Biochemist: The target is kinase-associated lipoprotein B from Bacillales: MNHAGFTAGSLVRASYKTGEYIGEVVEQSSPAKAAVKILAVVKHPKQGNLHHPDNPDVAFFHQRRALSYQEIALMPIETIRPYQGSVPDYHQSLQQALEADMEEMRRTIRFAEKCLAELEQLKKEY

The starting nanobody, numbered sequentially, is: QVQLQESGGGLVQAGGSLRLSCAASGSNFIIKFMGWYRQAPGKQREFVAISYGGKAQYAGSVKGRFTISRDNAKNTVYLQMNSLEPEDTAVYYCNVLWGDDQYWGQGTQVTVSA

Co-folded model of the target and the binder:
Amino acid sequence: MNHAGFTAGSLVRASYKTGEYIGEVVEQSSPAKAAVKILAVVKHPKQGNLHHPDNPDVAFFHQRRALSYQEIALMPIETIRPYQGSVPDYHQSLQQALEADMEEMRRTIRFAEKCLAELEQLKKEY
Amino acid sequence: QVQLQESGGGLVQAGGSLRLSCAASGSNFIIKFMGWYRQAPGKQREFVAISYGGKAQYAGSVKGRFTISRDNAKNTVYLQMNSLEPEDTAVYYCNVLWGDDQYWGQGTQVTVSA
């Protein structure tokens, strides 16, 4: 396993609490973590309770925001990879990531509705 | 577990100065990453400055006007804000990166009148 840190100023792709981002390394804070400055959003964080994922019946269903432009967060080293592309505009990347998550959710809802309809029909036949 | 207490906000005329302070408690160790963010009404929170290991970074909009400093014996970070402009009006938040977590203060209001 490569345990070498990333140099300050390196462009990386990294994850923070189910969100994925393009960022710039500020400094490695420990063998396990590096401080990364956010430049763009790749994947929007999941909603709800991180301790009970996919459970709608939690006591607190939290709204989870993406990290802001230039926000600095400690990223687990194991999620950090070199990034070799152009850096998209932060606002555009945020909107695209949000829309992608919304589309995925809508598709999941449609699928579940179709499954339920078939089961309701079977219930009438058993 | 880190607790943050901000102070030093207020109302000031354009061209004036304020000094913000943020004391971190609950750590027996020097905290490496201490910084400031701000949020104006109707806008996203934005980065202002961060101090880390004797180094600093600043947002372009404040570079040359704001200075971040720290007192490691007190685990306290300061933001000296000079040449304040009305667009600096915001709630200013202290931020600490320590262990596996981020820690945020409750914020202190800075209002710069024309």

Structural biologist: All structures and outcomes here are computed rather than measured, so real binding may differ.

Biochemist: The binder's Phe33, in CDR1, rests against target Ser29, Ala35 and Leu74. Does F33S improve predicted binding?

Structural biologist: No, it declines sharply. Ser33 only grazes target Ile72, the pose shifts, and both salt bridges to target Glu27 disappear. The aromatic ring probably seats the binder on these strands.

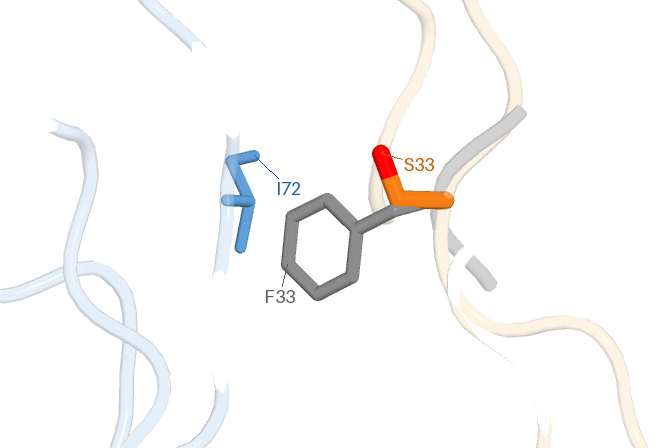
F33S near target Ile72, with the old binder overlaid on the new pose (old side chain gray, new orange, target blue). Here and below, any dashes link polar atoms that lie close in one sampled model; a bond that most other predictions lack is treated as absent in the text.

Biochemist: Binder Ile30 has no stable contact, and Gly99 brushes target Leu74. What is I30N/G99M likely to do to binding?

Structural biologist: Likely nothing. Neither replacement gains a contact, which may explain the tie.

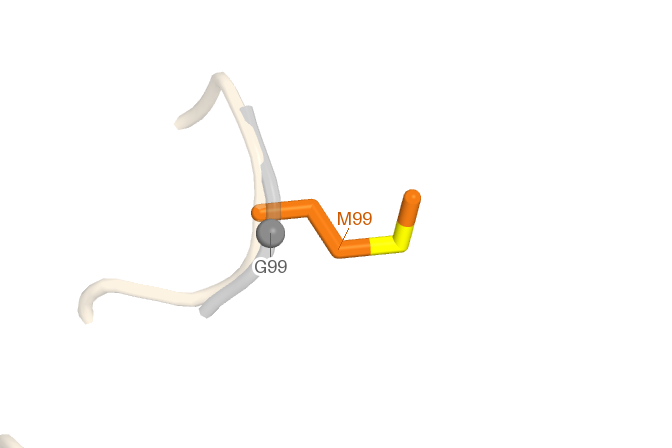
G99M, with no target residue close enough to draw.

Biochemist: In CDR3, Gln102 lightly touches target Tyr16, Glu71, Ile72 and Ala73. Does I30N/Q102N make a weaker binder?

Structural biologist: No, a stronger one is predicted, and it becomes the current lead. Asn30 still has no stable contact, but Asn102 hydrogen-bonds to target Glu71 and the Ile72 backbone. The binder's Gly99 and Asp100 backbones gain bonds to target Lys33 and Tyr16, respectively. The shorter amide may settle CDR3, though neither mutation is tested alone.

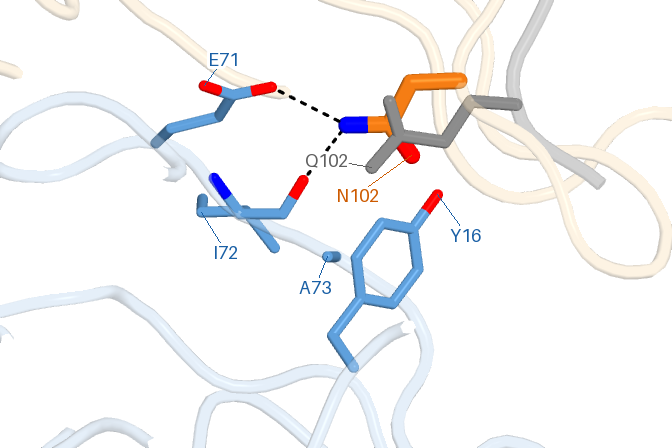
Q102N with target Tyr16, Glu71, Ile72 and Ala73.

Biochemist: L97Y/N102V replaces that asparagine and Leu97, which lies against target Ile72, Ala73 and Leu74. Does it improve on the current lead?

Structural biologist: No, predicted binding falls steeply. Tyr97 bonds to the target's Ile72 backbone, but Val102 cannot make asparagine's hydrogen bonds, and both new CDR3 backbone bonds vanish. Losing that network may be the cost.

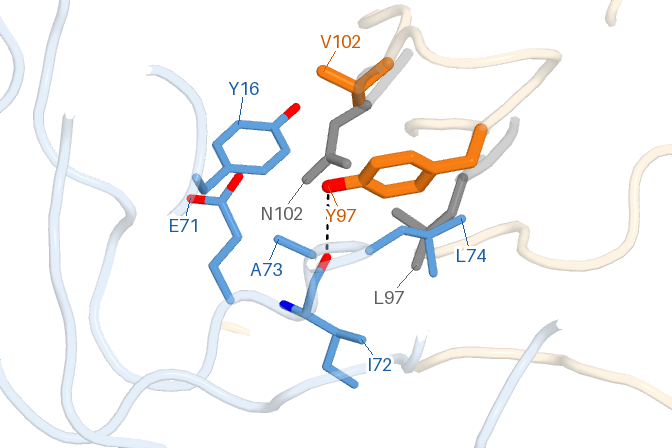
L97Y/N102V with target Tyr16 and Glu71 through Leu74.

Biochemist: In CDR2, Tyr52 contacts target Val26 and Glu27, while the binder's Gly99 backbone bonds to target Lys33. What should Y52W/G99Y do?

Structural biologist: It is expected to diminish binding greatly. Trp52 keeps the packing and adds a hydrogen bond to target Glu27, but Tyr99 loses the backbone bond. That loss or the added bulk could be responsible.

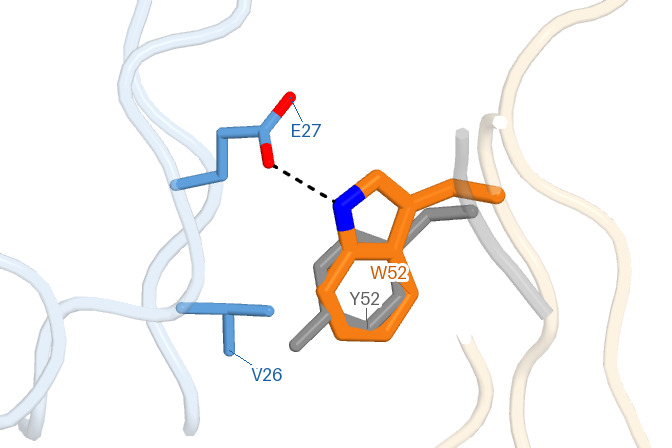
Y52W beside target Val26 and Glu27.

Biochemist: Binder Trp98 only skims target Leu74. Does W98H weaken binding?

Structural biologist: No, predicted binding is essentially unchanged. His98 makes the same faint contact, suggesting the larger ring adds little. The current lead keeps tryptophan.

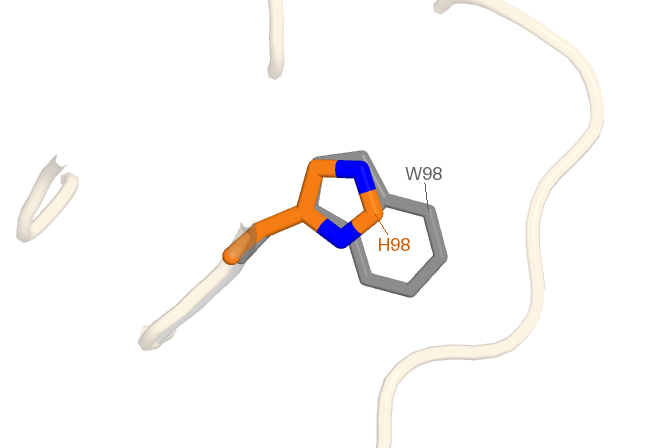
W98H, with no target residue near enough to show.

Biochemist: Binder Lys32 forms a salt bridge with target Glu27, which Tyr52 also touches. Is binding better with K32R/Y52A?

Structural biologist: No, it is predicted to be far worse. Arg32 keeps the bridge, but Ala52 hardly reaches the target. Binder Lys55 and Gln57 also lose their links to target Glu27 and Lys37, so a large residue at 52 may support CDR2.

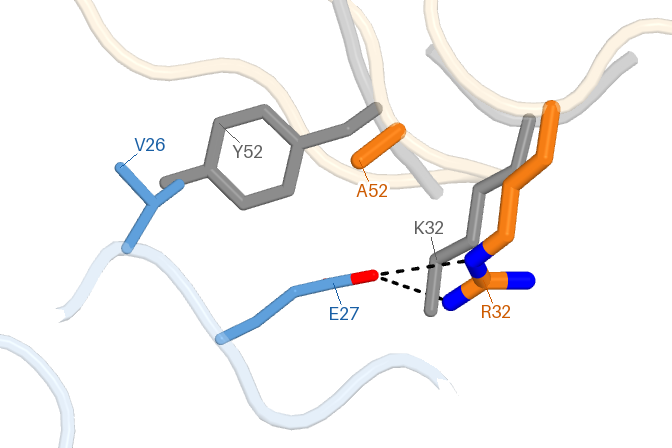
K32R/Y52A with target Val26 and Glu27.

Biochemist: Binder Ile50 sits on target Ile72. Asp100 pairs with target Lys33, and its backbone bonds to target Tyr16 and Lys17. What is the likely effect of I50V/D100Q?

Structural biologist: Weaker binding is expected. Val50 keeps its contact, while Gln100 lies against target Lys33 without the salt bridge or the Lys17 bond. The missing charge is a plausible cause, though the smaller valine may contribute.

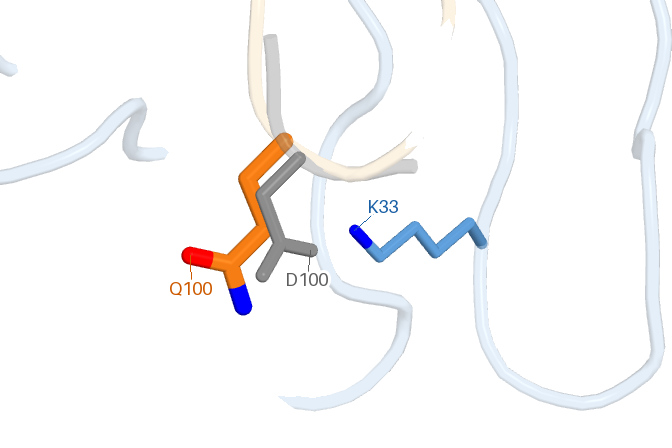
D100Q next to target Lys33.

Biochemist: F33L/D100R changes that same aspartate and the ring covering target Ser29, Ala35 and Leu74. Is this binder weaker?

Structural biologist: Yes, much weaker in the prediction, with no reliable pose to interpret. Leucine may fill the ring's space poorly, and arginine could repel target Lys33.

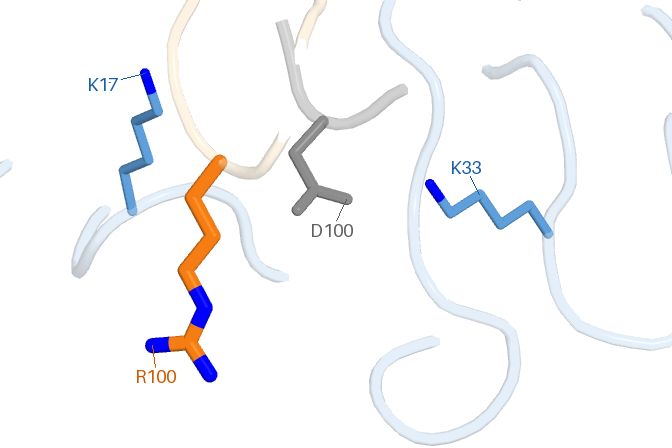
D100R with target Lys17 and Lys33.

Biochemist: Binder Gln57 hydrogen-bonds to target Lys37, and Asn102 to target Glu71 and Ile72. Does Q57I/N102K improve binding?

Structural biologist: No, modelled binding declines. Ile57 meets target Val26 and Lys102 forms a salt bridge with target Glu71, but the original hydrogen bonds go, along with two from the CDR3 backbone. The new contacts apparently cannot compensate.

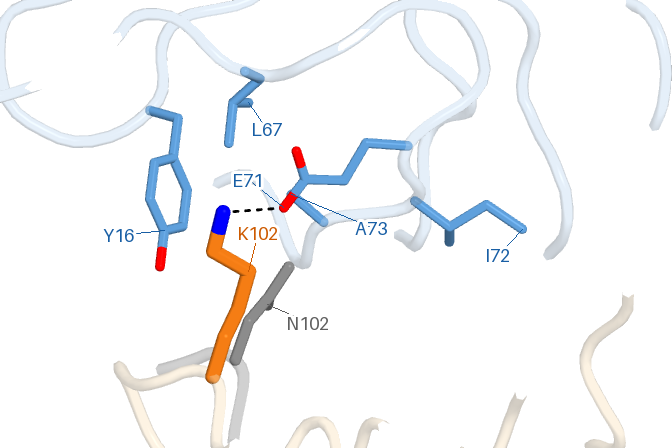
N102K among target Tyr16, Leu67, Glu71, Ile72 and Ala73.

Biochemist: What would K32T/F33N do, replacing a bridge to target Glu27 and the ring over target Ala35?

Structural biologist: Predicted binding drops heavily, and no dependable pose emerges. Two small polar residues probably replace neither the charge nor the hydrophobic surface.

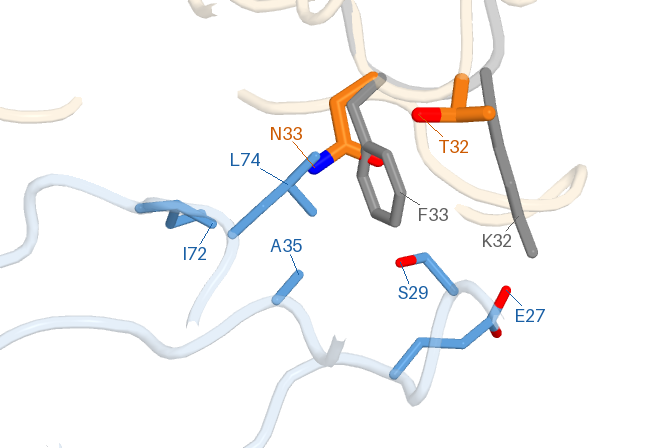
K32T/F33N overlaid on the earlier pose, with target Glu27, Ser29, Ala35, Ile72 and Leu74.

Biochemist: Binder Ile50 contacts target Ile72, and Trp98 grazes target Leu74. Does I50K/W98Y weaken binding?

Structural biologist: Yes, a large loss is predicted. Lys50 still meets target Ile72 and bonds to the Gln70 backbone, while Tyr98 has no lasting contact. Binder Phe33 changes partners, and Tyr37 loses its bond to the target's Ile72 backbone. A charge may suit this hydrophobic spot poorly.

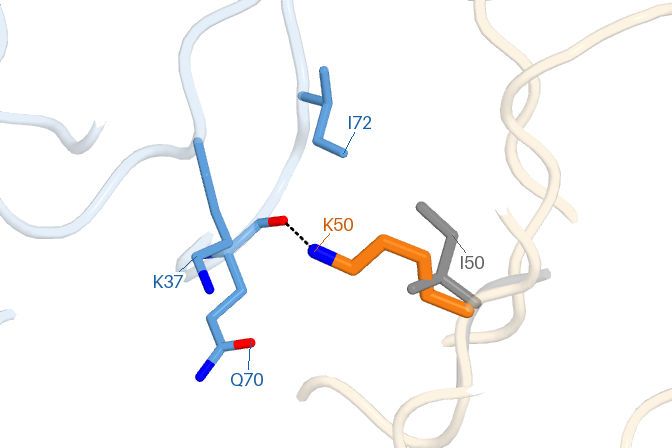
I50K near target Lys37, Gln70 and Ile72, with the old binder overlaid on the new pose.

Biochemist: I50F/N102K alters that same contact with target Ile72, plus the asparagine bonded to target Glu71 and Ile72. Is it an improvement?

Structural biologist: No, computed binding declines. Phe50 keeps the packing, while Lys102 again pairs with target Glu71 and the same two CDR3 backbone bonds disappear. The repetition suggests lysine unsettles the loop, without isolating its effect.

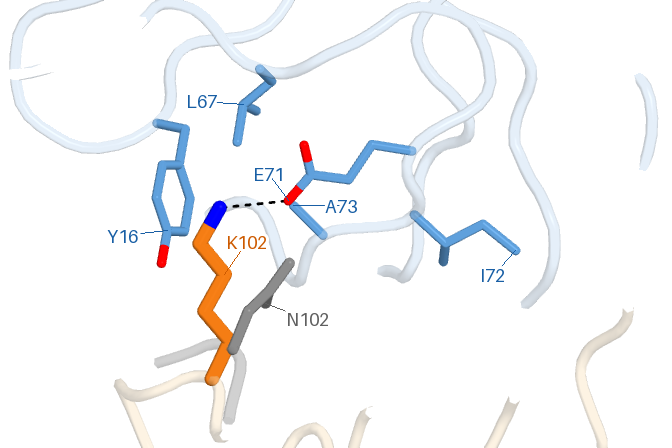
N102K with target Tyr16, Leu67 and Glu71 through Ala73.

Biochemist: What is N102D alone likely to do, given that asparagine's bonds to target Glu71 and Ile72?

Structural biologist: It is predicted to enhance binding, and this variant becomes the current lead. Asp102 loses both bonds and only brushes target Tyr16 and Leu74. The pose shifts, moving binder Phe33 from target Ser29 and Leu74 onto Val26 and Glu27. Aspartate's own contacts don't explain the gain, which may come from the new seating.

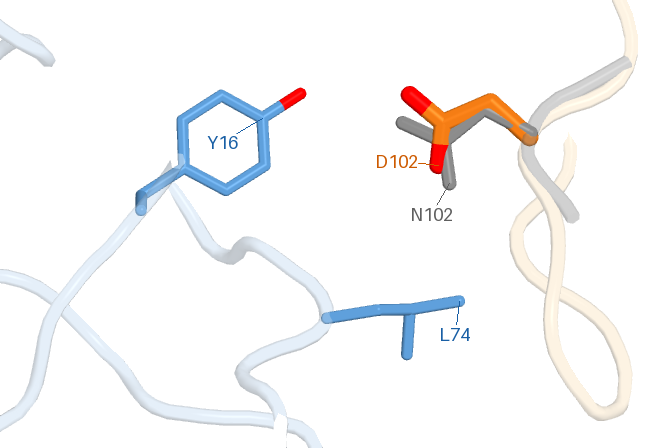
N102D near target Tyr16 and Leu74, with the old binder overlaid on the new pose.

Biochemist: Binder Tyr52 now rests on target Val26 and Ile72, and Asp102 has only those faint contacts. Does Y52F/D102E make a weaker binder?

Structural biologist: Yes, a far weaker one is expected. Glu102 bonds to target Tyr16 and the Leu74 backbone, but Phe52 retains only target Val26. The pose shifts again, and binder Phe33 leaves target Val26 and Ile72. The tyrosine hydroxyl may help maintain the current lead's orientation.

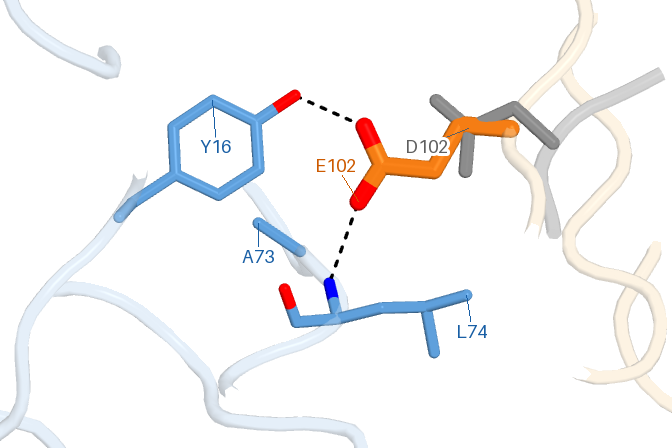
D102E with target Tyr16, Ala73 and Leu74.

Biochemist: Binder Leu97 lies against target Ile72 and Leu74. Does L97I/D102Y, which also replaces the lightly engaged aspartate, improve binding?

Structural biologist: No, predicted binding declines greatly. The pose is too uncertain for contacts to explain why, though altered branching or a bulky ring might crowd CDR3.

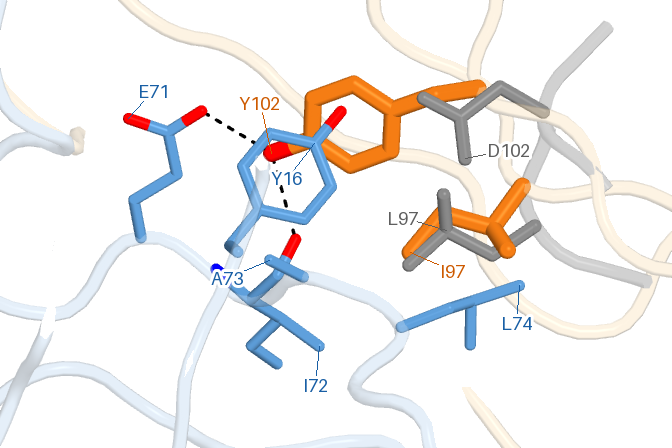
L97I/D102Y with target Tyr16 and Glu71 through Leu74.

Biochemist: Binder Gln57 now leans on target Lys37 and Gln70, and the Gly99 backbone bonds to target Ser29. What is Q57H/G99Y likely to do?

Structural biologist: Binding is expected to fall sharply, and no pose is trustworthy. Both variants containing Tyr99 fare badly, but each has another mutation, and methionine is tolerated there in the starting design, so glycine may not be essential.

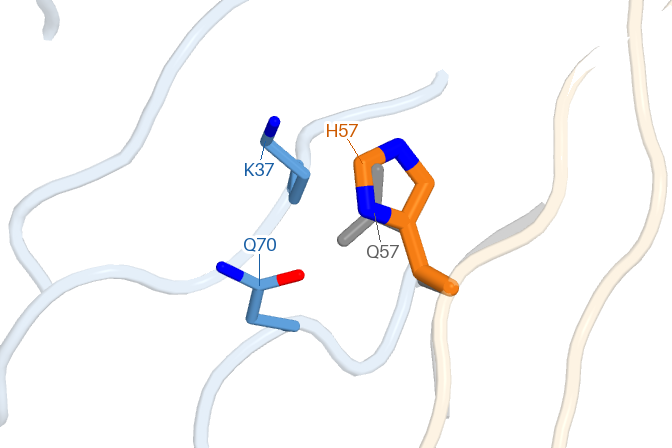
Q57H overlaid on the earlier pose, beside target Lys37 and Gln70.

Biochemist: Q57N/D102E shortens that glutamine and lengthens the aspartate near target Tyr16 and Leu74. Is the binder weaker?

Structural biologist: No, it is predicted to be stronger, making it the current lead. Asn57 rests against target Gln70 and bonds to its backbone, while Glu102 packs against and hydrogen-bonds to target Tyr16. Both lengths may suit their partners better. Glutamate's presence here also suggests that Y52F/D102E suffers from its phenylalanine or from the combination.

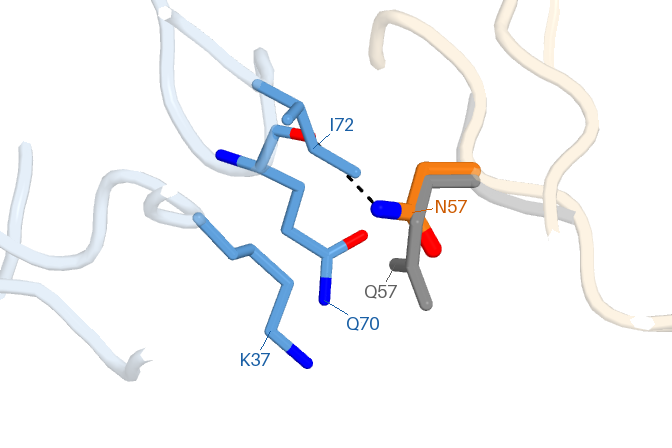
Q57N with target Lys37, Gln70 and Ile72.

Biochemist: Binder Phe33 covers target Val26, Glu27, Ala35 and Ile72, while Asp100 bonds to target Ser30 and Lys33. Does F33D/D100Q improve binding?

Structural biologist: No, a steep decline is predicted, without a credible pose. Aspartate at 33 would put a charge on a largely hydrophobic patch beside target Glu27, which is probably unfavorable. Gln100 may add to the loss.

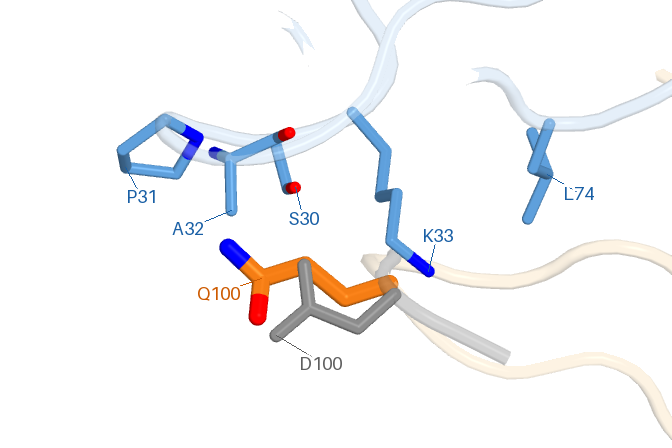
D100Q overlaid on the earlier pose, with target Ser30, Pro31, Ala32, Lys33 and Leu74.

Biochemist: Which design comes out best overall?

Structural biologist: The one carrying I30N/Q57N/Q102E relative to the start. Its predicted binding is far better, and its interface is modelled with confidence: QVQLQESGGGLVQAGGSLRLSCAASGSNFNIKFMGWYRQAPGKQREFVAISYGGKANYAGSVKGRFTISRDNAKNTVYLQMNSLEPEDTAVYYCNVLWGDDEYWGQGTQVTVSA

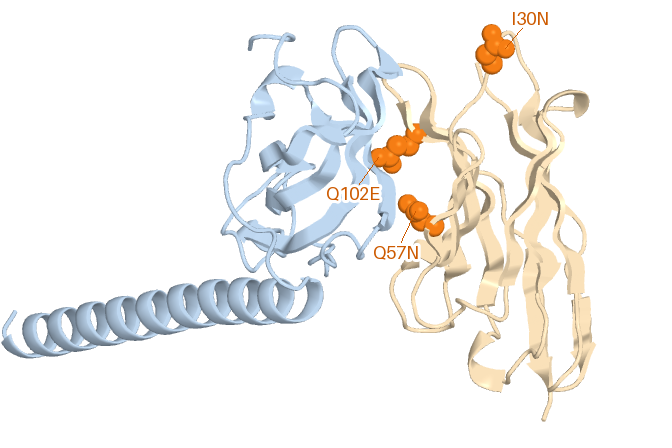
The final complex, with the target pale blue, the binder pale orange and side chains that differ from the start as orange spheres.

Biochemist: So what does this target want from a binder?

Structural biologist: The predictions favor hydrophobic cover over the target's strand residues Val26, Ala35, Ile72 and Leu74. The binder supplies it with aromatic Phe33 and Tyr52 and aliphatic Ile50 and Leu97, while framework Tyr37 and Phe47 engage the stretch around target Glu71.

Around that core, they favor a positive residue at 32 for target Glu27, a short amide at 57 for the target's Gln70 backbone, aspartate at 100 beside target Ser30 and Lys33, and an acid at 102 near target Tyr16. Binder positions 30 and 98 appear to contribute little directly.

They argue against replacing Phe33, trimming Tyr52, putting a charge at 50, removing the acid at 100, or placing lysine or hydrophobic residues at 102. Most of those warnings come from paired mutations, so the case for keeping Phe33 is the firmest.